# A nanobody interface with TsaE

The starting design is a 119-residue nanobody set against a largely helical face of TsaE, a tRNA threonylcarbamoyladenosine biosynthesis protein from Bacteroidota. All structures and binding effects described here are computed predictions, not measurements.

Target sequence: MELTYTLQELPEIAGKVLSAATTKTLLFYGEMGVGKTTFINVLAKKLGVSEVMGSPTFSIVNEYELANDLLYHFDCYRIETEDEALDIGIEDYLDSGHWCFIEWPERIESLLPKDTTRIQLTKNQNGSRTVYIESL

Starting nanobody: QVQLVESGGGLVQAGGSLRLSCAASGSIDVIIEQGWYRQAPGKQRELVATIDDAGSTKYADSVKGRFTISRDNAKNTVYLQMNSLKPEDTAVYYCRHDLIPDDELREYWGQGTQVTVSS

A model of the two together, with the target as the first chain:
């Protein structure tokens, strides 16, 4: 699935992306500044997270409550080795059955489960964004 | 810069009604969610009602059927109609807006308006 959208359309597009997701582990790809964290925040609001999420760049993972579920938000940007991810217990989060939104998933490629939803963001020259969704 | 101003609070007898308003000033480019929260003395702030970008609403169980959230986008104003008020509804009521004014999702809060329900 591929959708091009403006910032005004972001809430509608986030709803479509969430409906298209086939897993609860969402991997977010895109260059720095493409708007991954904003997209993630809007997705989280659609799931029912009450908090506005900050990027967990230093903490690596933050946890957010849902009515009958949890959301784990990861930022793997600062991870240099897979041992660092193992030290925070990332496999327990991935195996929990709860939502996992992962920025910079390429830093932990060998630790990712087989069943994931890949989300690629690009910023177009006219200021619009394109989102590509693929389930593996 | 977005600022939120609540109005419509006050003292009311049990069984009465109040209508809270939350007017937003500044540029409101993208609305993600708007809502009302309340905090009674000695208690944690709790959700009362929300309305999202598509107009879908959610309510706390304690207010369902009595309270209605609505908005007027032309006035940048969100309302809470509170009917059949009970003494346990006494609290400071805060409006909250989750907006994207400049590519980042931000939460904005009003300063609060007191609602007191006498028995």

Numbering runs sequentially along each chain and follows no antibody scheme. In CDR1, D29, V30 and I32 cover target L7, Q8, P11, V42 and K45. Binder E33 and D98 form salt bridges with target K45, and CDR2's D53 forms one with target K46. In CDR3, R96 and D103 make hydrogen bonds to target S50 and T38 respectively, while I100, L105 and E107 lie against target L7, N41 and V52. Each step mutates the current lead and is compared with it.

## CDR2 and the CDR3 loop

The first step, D53S in CDR2, makes a far poorer predicted binder. The aspartate rests against target P11 and pairs with target K46, whereas the serine variant cannot be placed reliably on the target. Lost charge is one candidate cause, but there are no dependable new contacts to test that against. The starting design remains the lead.

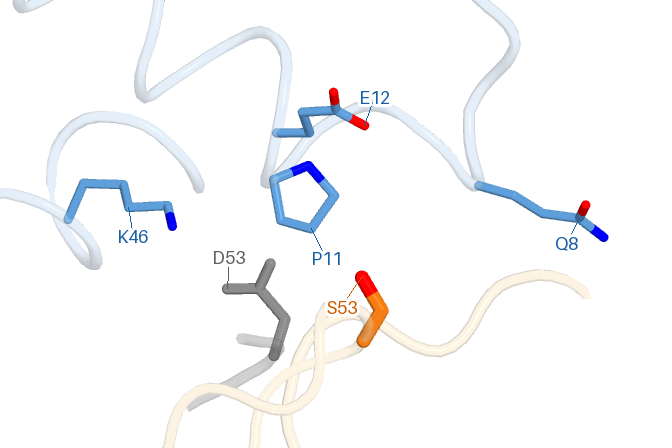
D53S near target Q8, P11, E12 and K46, with the old side chain gray, the new one orange and target residues blue. Dashes in these pictures mark polar contacts in a single prediction; the text goes by what most predictions agree on, which may be fewer bonds.

With D103I/L105V in CDR3, predicted affinity falls. I103 keeps the backbone hydrogen bond to target T38, and V105 still touches target N41 and V52, but binder I32 loses contact with target P11. The pair removes a charge and shortens a hydrophobic side chain, and either could be responsible. Neither is kept.

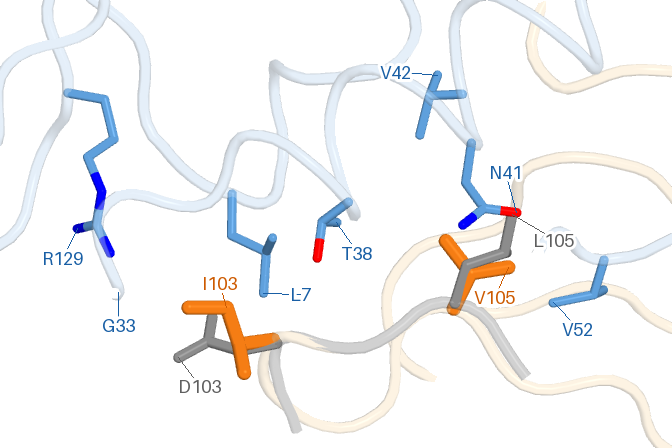
D103I and L105V with target L7, T38, N41, V42, V52 and R129.

D103E/E107T makes the modelled interaction stronger. The longer acid at 103 retains the backbone bond to target T38 and reaches target R129 to form a salt bridge. Threonine at 107 lies against target V52 as glutamate did, now without a charge beside that nonpolar residue. This step alone cannot divide the credit, and the double mutant becomes the current lead.

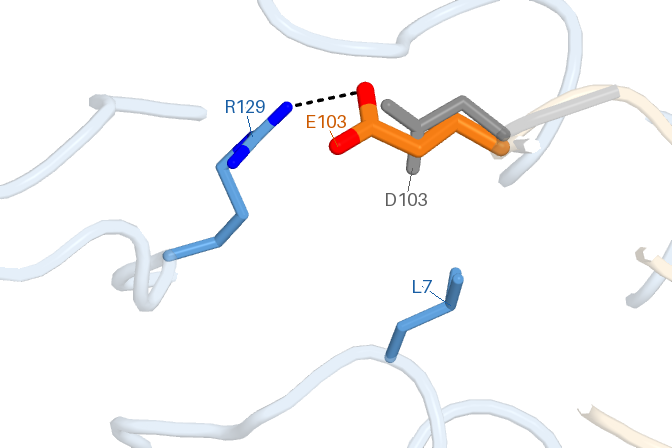
D103E beside target L7 and R129.

Reverting one of the two with E103D leaves predicted affinity about the same. The salt bridge to target R129 disappears while the backbone bond to target T38 stays. Since this variant differs from the start only by E107T, the threonine probably supplies most of the preceding gain. The lead keeps E103.

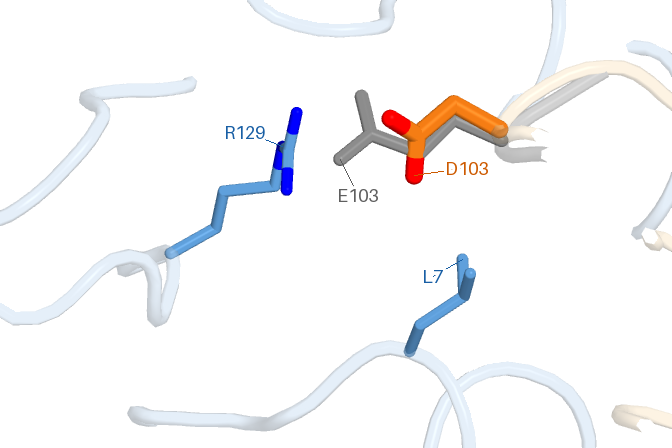
E103D beside target L7 and R129.

## The surface around target K45

E33W, in CDR1, is expected to be a weaker binder. Tryptophan still lies against target K45 and also reaches target S50, while binder D29 and L105 pick up contacts with target L7 and K45 respectively. The salt bridge to K45 is gone, however, and the added contact apparently cannot replace it. E33 stays.

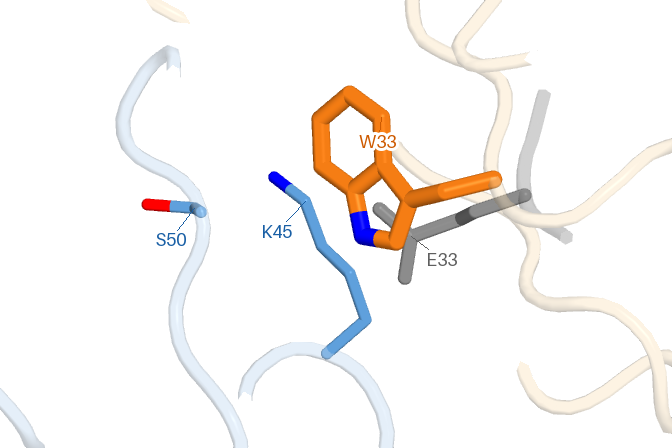
E33W with target K45 and S50.

Predicted affinity rises with L105F. In the current lead, leucine touches only target N41, whereas phenylalanine spans N41, K45 and M53. A flat, nonpolar ring plausibly suits the methionine and the hydrocarbon part of the lysine. Binder E103 also gains a contact with target L7 and a salt bridge to target K123. F105 is carried forward.

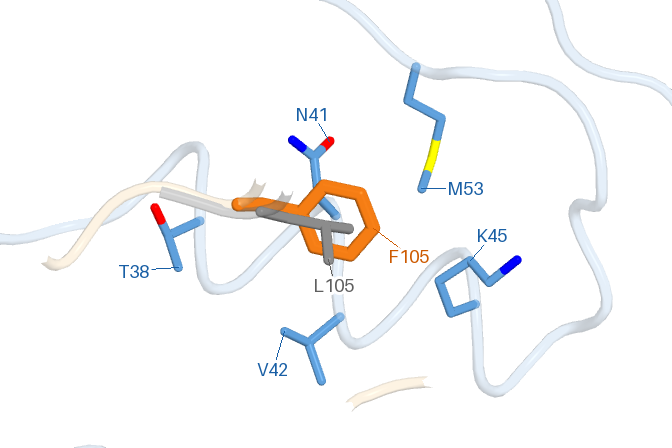
L105F among target T38, N41, V42, K45 and M53.

Enlarging that ring with F105W makes the modelled interaction much weaker. Tryptophan retains all of phenylalanine's neighbours and adds target V42, and binder R96 gains a hydrogen bond to the backbone of target E51. These contacts do not explain the loss, though the bulkier ring may fit with strain. The lead is unchanged.

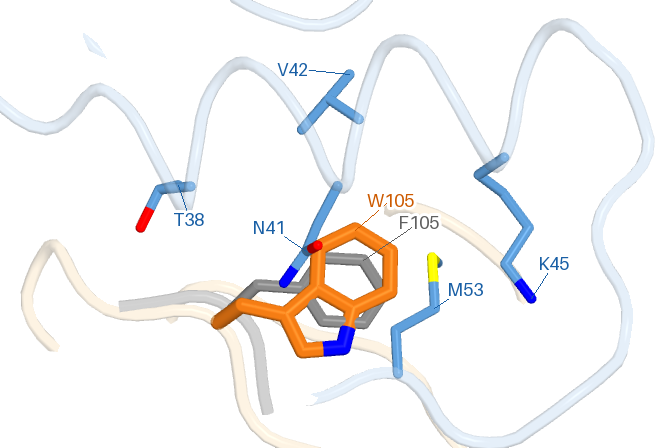
F105W among target T38, N41, V42, K45 and M53.

The R96W/F105L variant is a much poorer predicted binder. Arginine at 96 hydrogen-bonds to the backbone of target S50, despite sitting near the like charge of target K45, and tryptophan finds no lasting contact in its place. Leucine at 105 gives up target K45 and M53, and binder I100 loses a contact with target T38. Both mutations may contribute, and both are discarded.

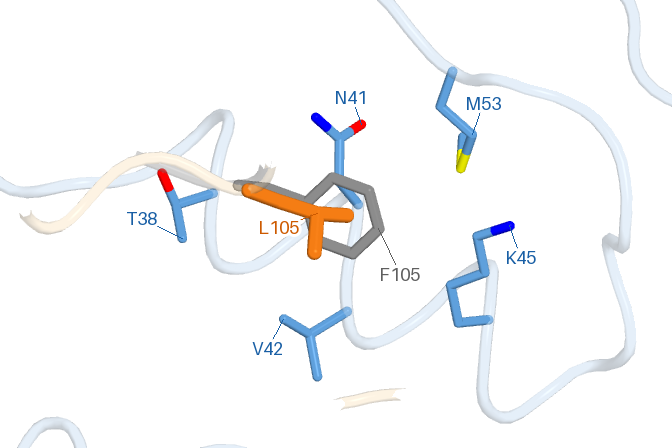
F105L with target T38, N41, V42, K45 and M53.

## The flanking contacts at target V52, R129 and K46

T107V lowers predicted affinity. Valine is nearly the same shape as threonine and still meets target V52, but binder F105 loses its contacts with target K45 and M53. The threonine hydroxyl may help hold CDR3 in a shape that seats the ring, so T107 is retained.

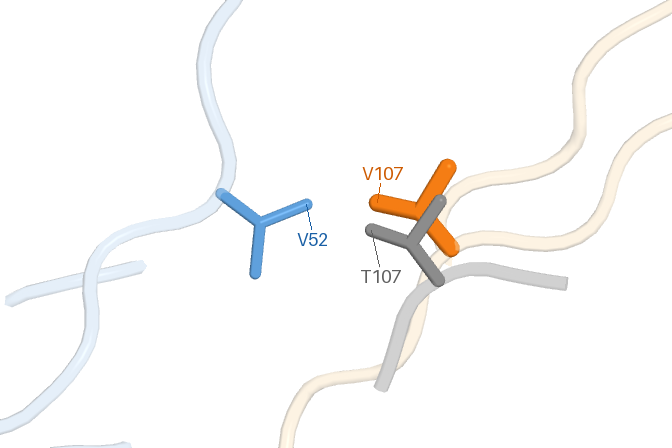
T107V next to target V52.

The modelled interaction also weakens with E103L. Leucine preserves the contact with target L7 and the backbone bond to target T38, but cannot pair with target K123 or R129. Aspartate did about as well as glutamate earlier without a salt bridge, so a negative charge near these basic residues may matter more than any one pairing. E103 remains.

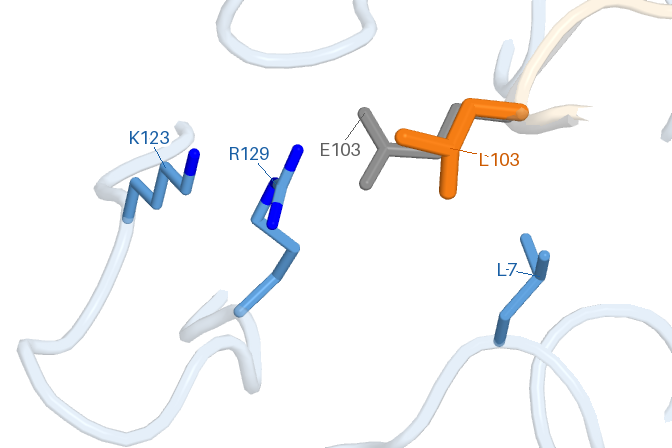
E103L with target L7, K123 and R129.

D53G makes little difference to predicted affinity. Glycine gives up both the contact with target P11 and the salt bridge to target K46, so neither appears essential in the current lead. Charge loss alone is therefore an unconvincing explanation for the serine result, although that mutation was made in the starting design. The lead keeps D53.

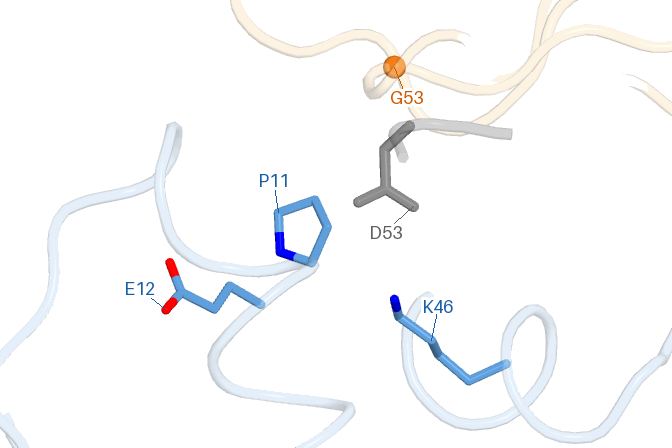
D53G near target P11, E12 and K46.

## CDR3 along the target helix and loop

E103G/F105L is expected to bind more weakly. Glycine keeps only the backbone bond to target T38, losing target L7, K123 and R129. Leucine again touches just target N41, and binder I100 comes away from target T38. The result agrees with the single mutations at these positions but does not separate their shares, and the pair is dropped.

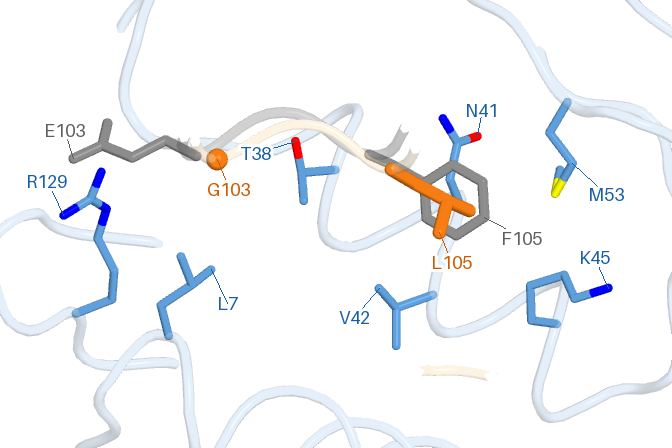
E103G and F105L with target L7, T38, N41, K45, M53 and R129.

Predicted affinity falls sharply with F105Q. The ring's contacts with target N41, K45 and M53 give way to a complex with no trustworthy arrangement. A flexible, polar amide is probably a poor substitute for a nonpolar ring here, and F105 stays.

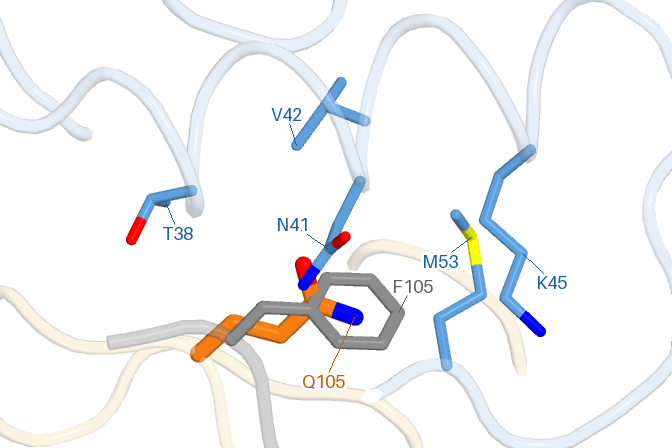
F105Q with target T38, N41, V42, K45 and M53.

R96K yields a poorer predicted binder. Lysine makes the same hydrogen bond to the backbone of target S50 and sits just as much within range of target K45's like charge, so the contacts leave the difference unexplained. Arginine's broader, more delocalised charge may be easier to accommodate. R96 is kept.

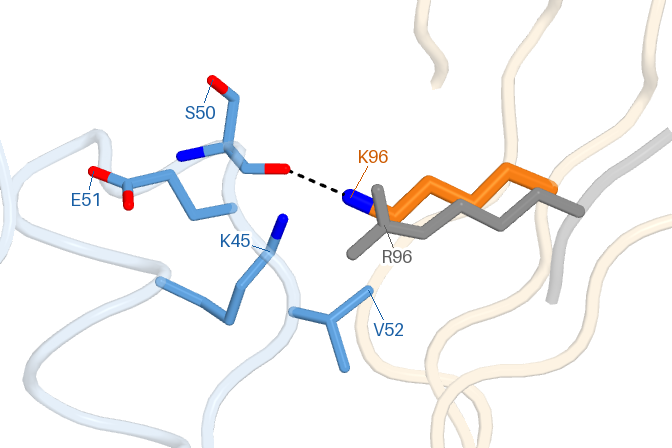
R96K with target K45, S50, E51 and V52.

With P101A, the modelled interaction gets stronger. Neither proline nor alanine makes a persistent contact with the target, so the effect is presumably indirect. Removing proline's backbone constraint may let CDR3 settle better, and binder F105 now touches target V42 as well. This variant becomes the current lead.

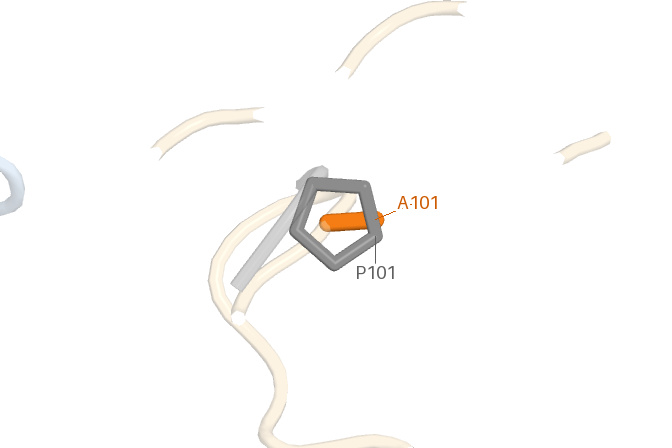
P101A, with no target residue close enough to be drawn.

F105H is expected to be a far weaker binder. Histidine touches only target N41, surrendering V42, K45 and M53. Binder D98 and I100 gain contacts with target K45 and L10 respectively, but these seem not to make up for a smaller, more polar ring. The lead retains phenylalanine.

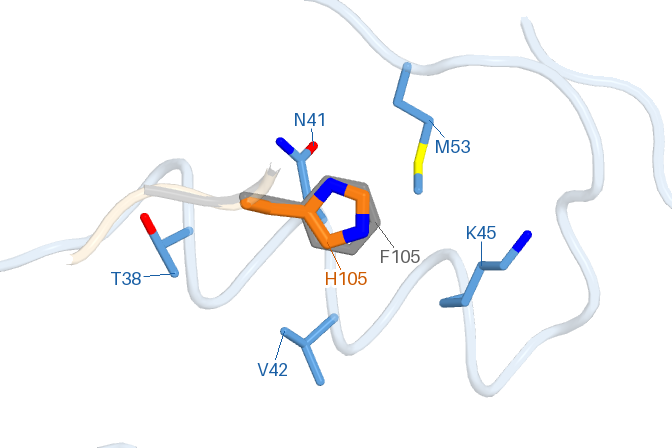
F105H among target T38, N41, V42, K45 and M53.

F105R brings a large drop in predicted affinity, and the variant has no reliable placement on the target. It replaces the ring lying across target N41, V42, K45 and M53 with a positive charge, which K45 would probably repel. The mutation is not adopted.

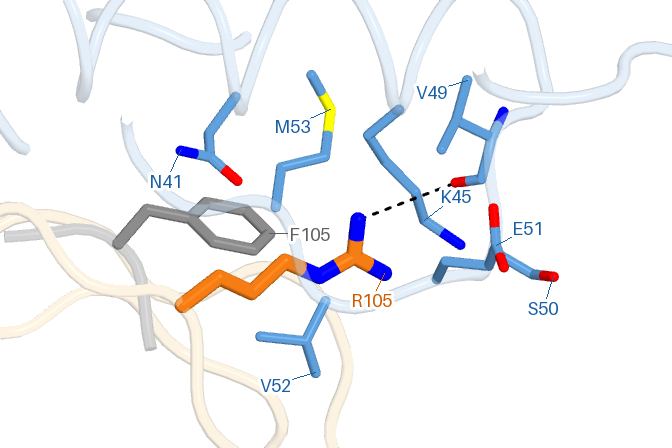
F105R with target N41, K45, S50, V52 and M53.

## What TsaE wants from a binder

The best design overall carries P101A/D103E/L105F/E107T. It is expected to be a much stronger binder than the starting nanobody, and its interface is modelled with confidence.

Final nanobody: QVQLVESGGGLVQAGGSLRLSCAASGSIDVIIEQGWYRQAPGKQRELVATIDDAGSTKYADSVKGRFTISRDNAKNTVYLQMNSLKPEDTAVYYCRHDLIADEEFRTYWGQGTQVTVSS

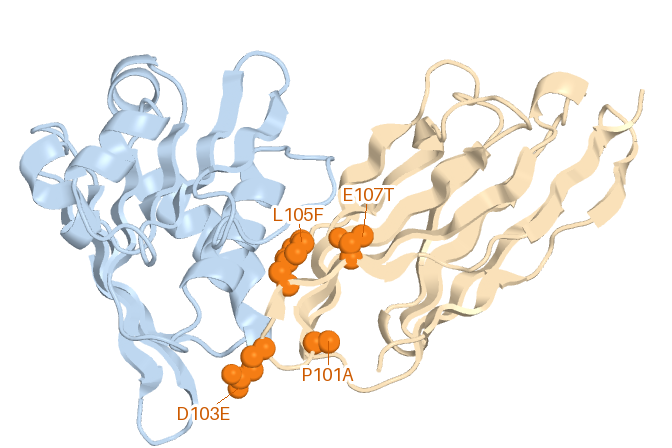
The whole final complex, with the target pale blue, the binder pale orange and side chains that differ from the start as orange spheres.

The predictions favor phenylalanine at binder position 105, spread across target N41, V42, K45 and M53. Leucine does less well, and tryptophan, histidine, glutamine and arginine all do far worse. Around it, they favor an acid at 33 paired with target K45, arginine at 96 bonded to the backbone of target S50, and an acid at 103 facing target K123 and R129. Threonine suits 107, beside target V52, and alanine is preferred to proline at 101, probably through loop shape.

Binder D29, V30, I32, D98 and I100 complete the interface, but are never mutated, so their preferences are unknown. Position 53 accepts aspartate or glycine, while serine fares badly in the starting design. The predictions argue against trading the acids at 33 and 103 for hydrophobic residues, and against assuming that extra contacts or a similar-looking side chain will preserve the fit.